Exploring a minibinder against Steinernema dynein light chain

The target is a dynein light chain from Steinernema, possibly one domain of the full protein: MADAHMSIVKSTLTPTQKSFAIQCASESLEMYANNKSQLYKRIAREFNDKFGSGWQCCSDSDVECDEAICLKMDSTNIVIFKRKK

The starting design is an 87-residue minibinder: SRVRKLVSVLKLLLEVILEYFAAVDKKAKKEGDKAMAKALKGYKKEYAVIKKNFDKTDKNGEFNSKIVQEFKKKIVTLVAATAKKLQ

The target site combines a helical stretch from Pro15 to Glu30, strand residues Met6, Ser7, Ile8 and Met73, and nearby loops. The binder meets it mainly with its first helix, while its third helix lies alongside. Every structure and binding effect described here is predicted by computation, and none has been measured. Each step makes one substitution in the parent sequence, meaning the best design so far.

Leu13, in the binder's first helix, rests against target Ser19, Ile22 and Gln23. What happens when p.Leu13Tyr puts an aromatic ring there?

Result: The variant is far inferior by the score, and no reliable bound arrangement emerges. Tyrosine's long, rigid ring probably matches this surface poorly.

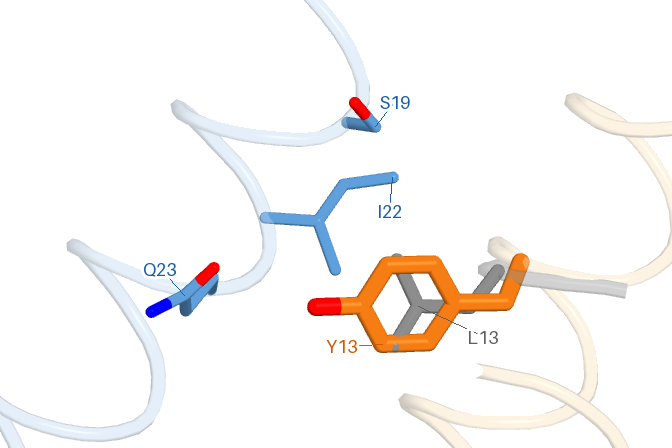
The p.Leu13Tyr substitution beside target Ser19, Ile22 and Gln23, with the old side chain gray, the new one orange and target residues blue. Each close-up shows one of several predicted models, with close polar atoms joined by dashes; the text follows the consensus of the predictions, so the two can differ.

Binder Glu19, further along that helix, touches target Pro15 and forms a salt bridge with target Lys18. How does p.Glu19Gln, similar in size but uncharged, compare?

Result: By the score, it is inferior. Gln19 still touches Pro15 and hydrogen bonds to Lys18, suggesting that a neutral bond cannot fully replace the charge pair.

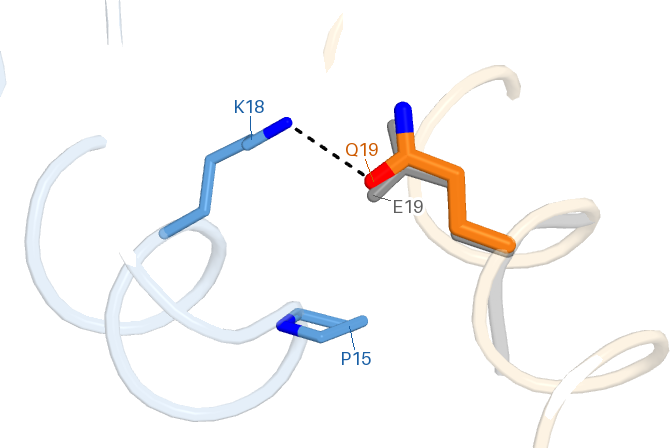
The p.Glu19Gln substitution with target Pro15 and Lys18.

What if p.Leu13Thr gives the binder a smaller, partly polar side chain where leucine meets target Ser19, Ile22 and Gln23?

Result: This design is far inferior to the parent sequence, and its placement is uncertain. Threonine likely lacks the reach and nonpolar surface to cover Ile22.

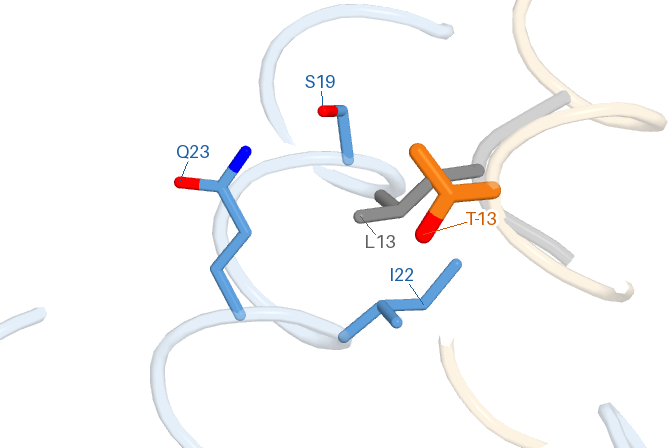
The p.Leu13Thr substitution with target Ser19, Ile22 and Gln23.

In the binder's third helix, Val76 leans on target Gln23. What does trimming it with p.Val76Ala do?

Result: The score is essentially unchanged, so valine stays. Ala76 only grazes Gln23, which implies that the original contact contributes little.

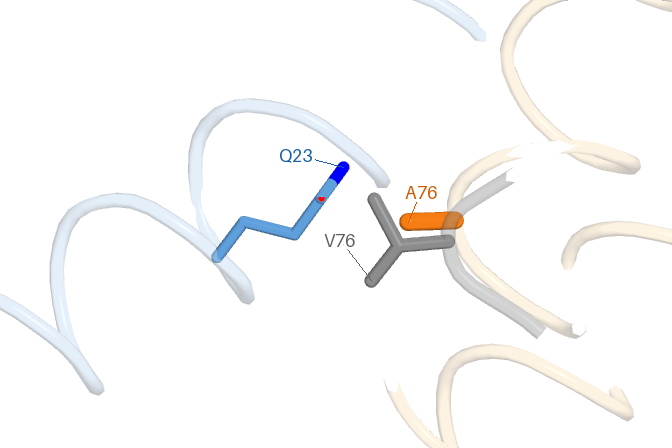
The p.Val76Ala substitution with target Gln23.

Ser8, in the binder's first helix, sits against target His5 and hydrogen bonds to the backbone of target Met6. How does the larger polar side chain of p.Ser8Asn fare?

Result: It is inferior by the score. Asn8 touches Met6 but loses both the hydrogen bond and the His5 contact. Serine's short hydroxyl seems better placed to meet the backbone.

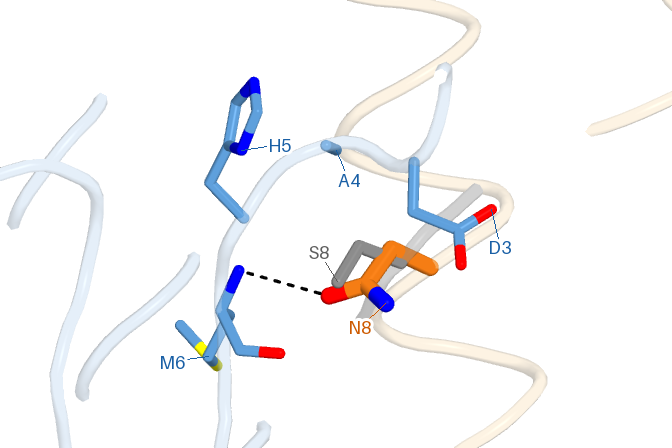
The p.Ser8Asn substitution with target Asp3, Ala4, His5 and Met6.

Binder Leu13 contacts two polar target residues, Ser19 and Gln23, as well as Ile22. What follows from p.Leu13Asn, which offers an amide in a roughly similar shape?

Result: The score marks it as far inferior, and the binder has no dependable position on the target. Nonpolar character probably matters here alongside shape.

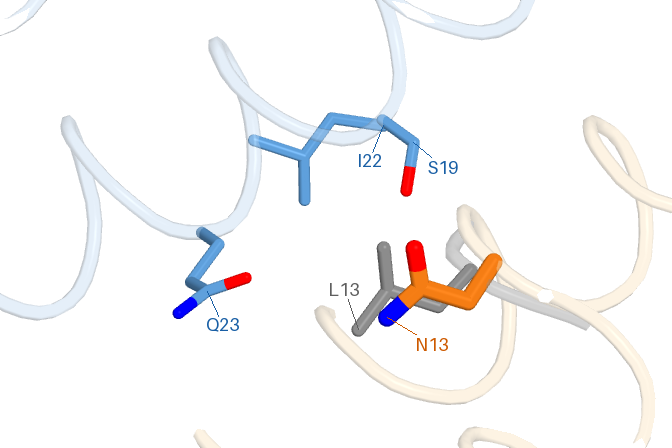
The p.Leu13Asn substitution with target Ser19, Ile22 and Gln23.

Next door, binder Leu12 nestles among target Met6, Ser7, Ile8 and Ile22, where strand meets helix. What is the effect of the long, positive side chain of p.Leu12Arg?

Result: The variant is far inferior, with no trustworthy model of the complex. Arginine is probably too long for this mostly hydrophobic spot, where burying a charge would also be costly.

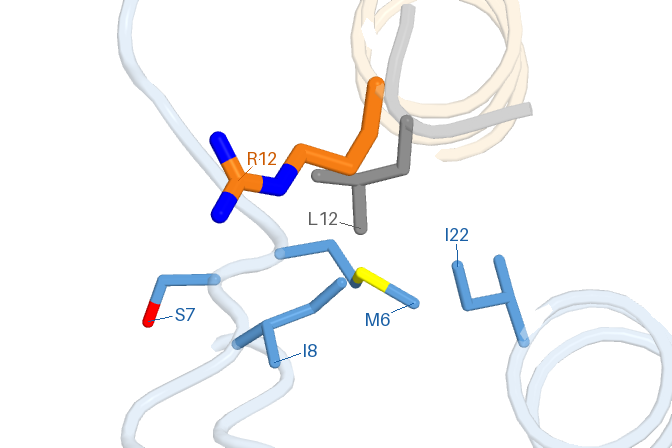
The p.Leu12Arg substitution with target Met6, Ser7, Ile8 and Ile22.

With p.Val76Thr, a hydroxyl replaces one methyl group of the binder valine that contacts target Gln23. How does this step turn out?

Result: It is superior by the score and becomes the parent sequence. Thr76 hardly meets Gln23, while binder Glu19 now also packs against target Lys18. These small shifts do not clearly explain the gain.

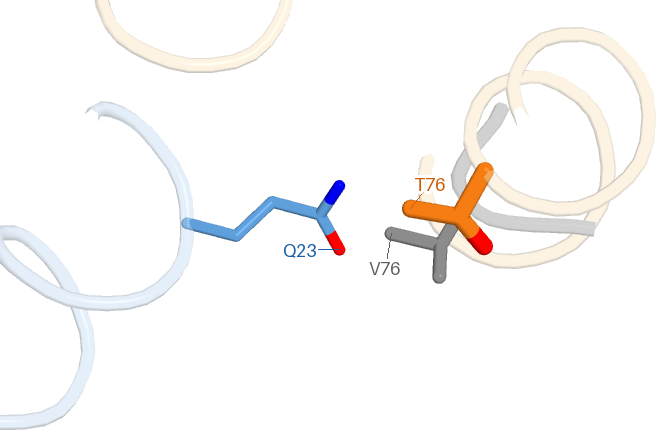
The p.Val76Thr substitution with target Gln23.

Binder Glu19 now lies against target Pro15 and Lys18, still forming its salt bridge with the lysine. What does the branched, hydrophobic side chain of p.Glu19Val bring?

Result: A far inferior score. Val19 makes no lasting target contact. Binder Leu13 loses target Ser19 and Gln23, and binder Val16 loses target Pro15, while third-helix residues Thr76, Val79 and Ala83 settle onto the target. The binder appears to shift, perhaps because valine both removes the salt bridge and suits helices poorly.

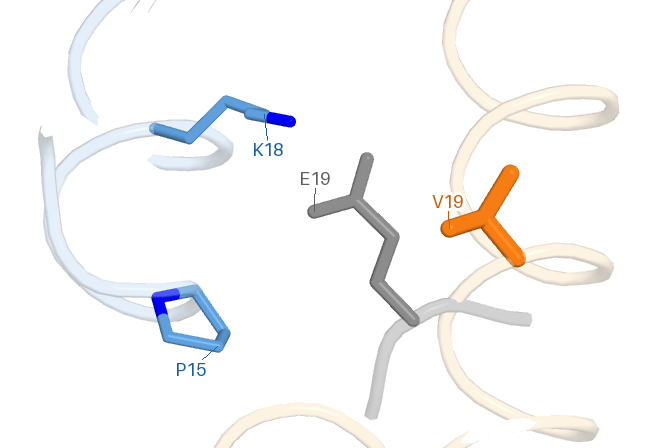
The p.Glu19Val substitution with target Pro15 and Lys18.

Val79, in the binder's third helix, just brushes target Ser19 and Gln23. Does the extra carbon of p.Val79Ile matter?

Result: The two designs are comparable by the score, and the parent sequence stands. Ile79 only skims Ser19, so it may be too peripheral to count. Binder Tyr20 gains a hydrogen bond to target Thr16, without evident benefit.

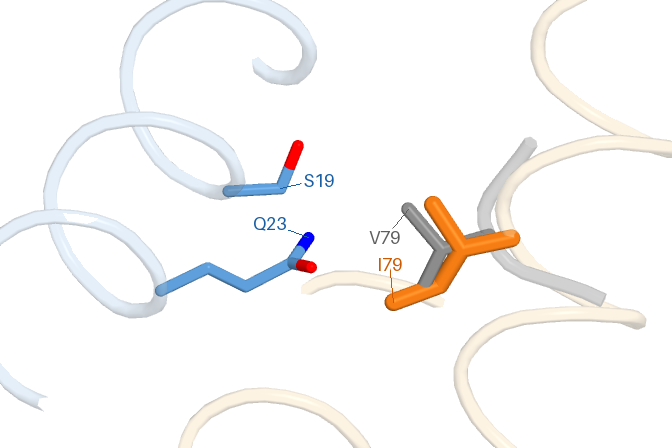
The p.Val79Ile substitution with target Ser19 and Gln23.

Alanine is small, nonpolar and favorable in helices. How does p.Leu13Ala perform where the binder's leucine covers target Ser19, Ile22 and Gln23?

Result: It too is far inferior, and its docking is unresolved. With larger, smaller and more polar replacements all faring badly, the position seems to need leucine's combination of size, shape and hydrophobicity.

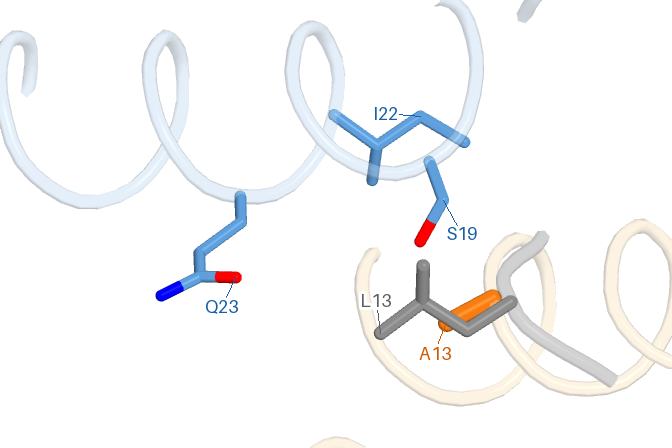
The p.Leu13Ala substitution with target Ser19, Ile22 and Gln23.

What happens when p.Leu12Phe brings a hydrophobic ring to the binder position that touches target Met6, Ser7, Ile8 and Ile22?

Result: By the score, the design is far inferior. Phe12 keeps all those neighbors except Ser7, but binder Arg2, Lys5 and Ser8 lose contacts with target Glu30, Met73 and His5, respectively. The third helix gains packing and a salt bridge from binder Lys72 to target Glu27. The ring may be too bulky, prying the start of the first helix away.

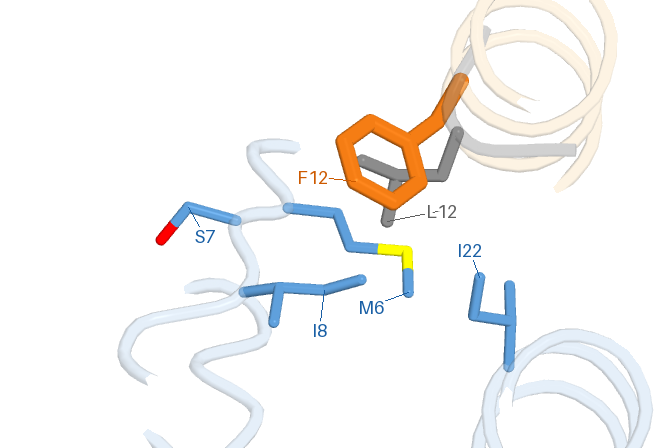
The p.Leu12Phe substitution with target Met6, Ser7, Ile8 and Ile22.

Tyr20, in the binder's first helix, lies against target Pro15, Thr16 and Ser19, hydrogen bonding to Ser19 and the Pro15 backbone. What comes of p.Tyr20Met, which offers a flexible, nonpolar chain?

Result: The variant is far superior by the score and takes over as the parent sequence, retaining Thr76. Met20 touches only Pro15. Binder Arg4 loses its salt bridge to target Asp3, and binder Glu19 keeps its bridge to target Lys18 but no longer packs against it. The contacts do not account for the gain, though methionine may fit beside the proline with less strain.

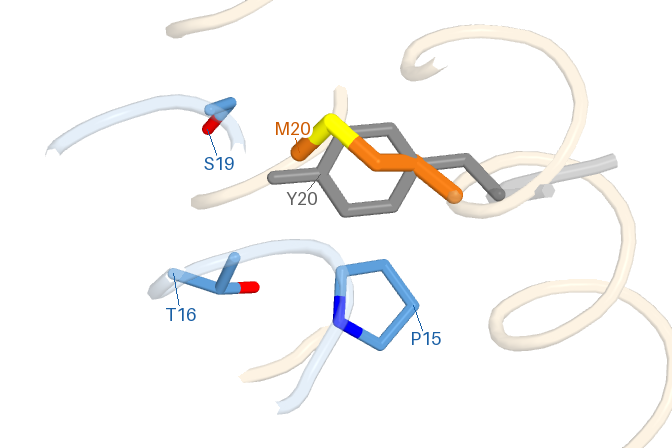
The p.Tyr20Met substitution with target Pro15, Thr16 and Ser19.

Ala22, also in the binder's first helix, has no consistent contact with the target. What does adding a negative charge through p.Ala22Glu do?

Result: The score hardly moves, and alanine remains. Glu22 finds no stable partner on the target either, presumably because it lies outside the interface.

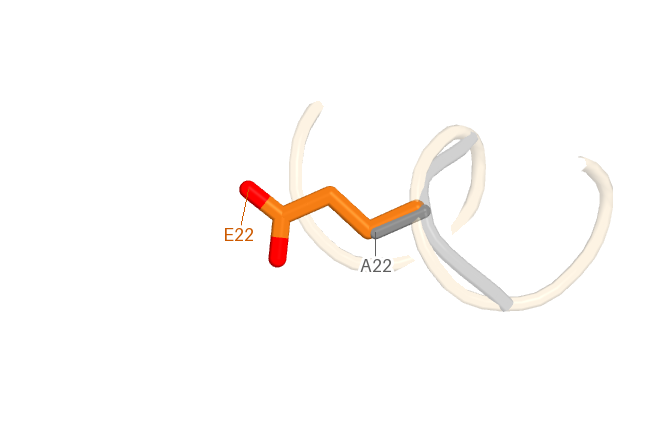
The p.Ala22Glu substitution, with no target residue close enough to be drawn.

In this parent sequence, binder Glu19 touches target Pro15 and pairs with target Lys18. How does p.Glu19Ala compare?

Result: It is inferior by the score. Ala19 retains the Pro15 contact but not the salt bridge. All three replacements here remove the negative charge, which supports a role for it in predicted binding.

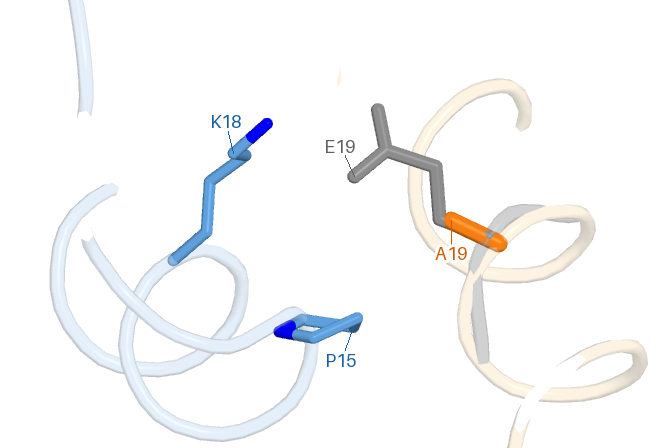
The p.Glu19Ala substitution with target Pro15 and Lys18.

Binder Val79 remains only lightly in touch with target Ser19 and Gln23. What changes with the longer reach of p.Val79Leu?

Result: The variant scores about level with the parent sequence and is not kept. Leu79 packs against Ser19, and the bridge from binder Arg4 to target Asp3 returns, but neither appears to add much.

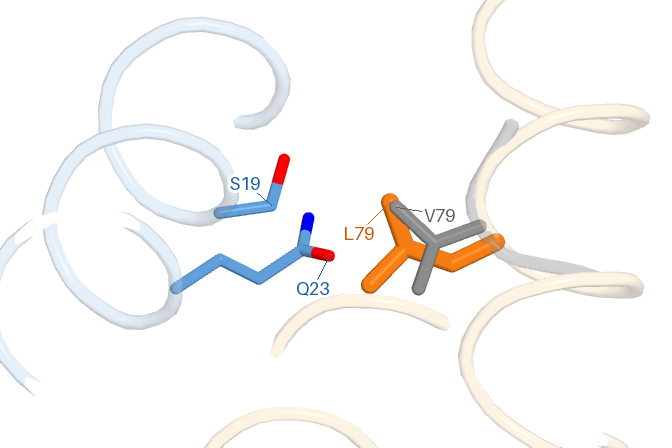
The p.Val79Leu substitution with target Ser19 and Gln23.

The best design overall carries p.Tyr20Met and p.Val76Thr. It is far superior to the starting design by the score, and its interface is modelled with confidence.

Its sequence is: SRVRKLVSVLKLLLEVILEMFAAVDKKAKKEGDKAMAKALKGYKKEYAVIKKNFDKTDKNGEFNSKIVQEFKKKITTLVAATAKKLQ

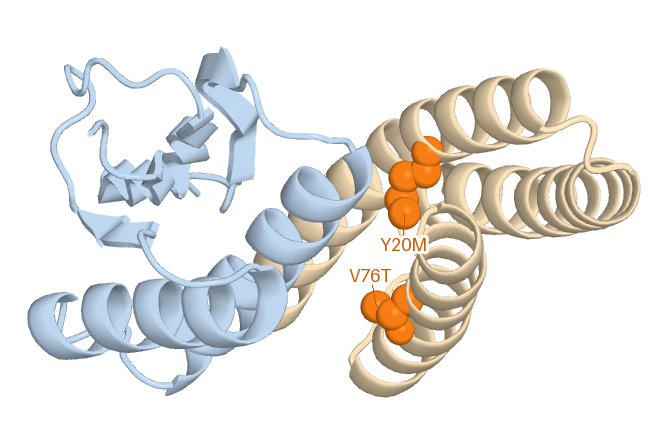
The whole final complex, with the target pale blue, the binder pale orange and the side chains that differ from the start shown as orange spheres.

For this target, the predictions favor an interface carried by the binder's first helix. Leucines at 12 and 13 form its center around target Ile22, and every replacement tried there is heavily penalized. They are flanked by serine at 8, bonding to the target Met6 backbone, and a negatively charged glutamate at 19, facing target Lys18. Binder Arg2, Lys5, Val9 and Val16 also make modelled contacts but are untested.

At the edges, the predictions prefer methionine to tyrosine at binder position 20, beside target Pro15, and threonine to valine at 76. Binder positions 22 and 79 are indifferent to the substitutions tried. The changes to avoid are bulk or positive charge at 12, aromatic, small or polar side chains at 13, a larger amide at 8, and loss of the charge at 19.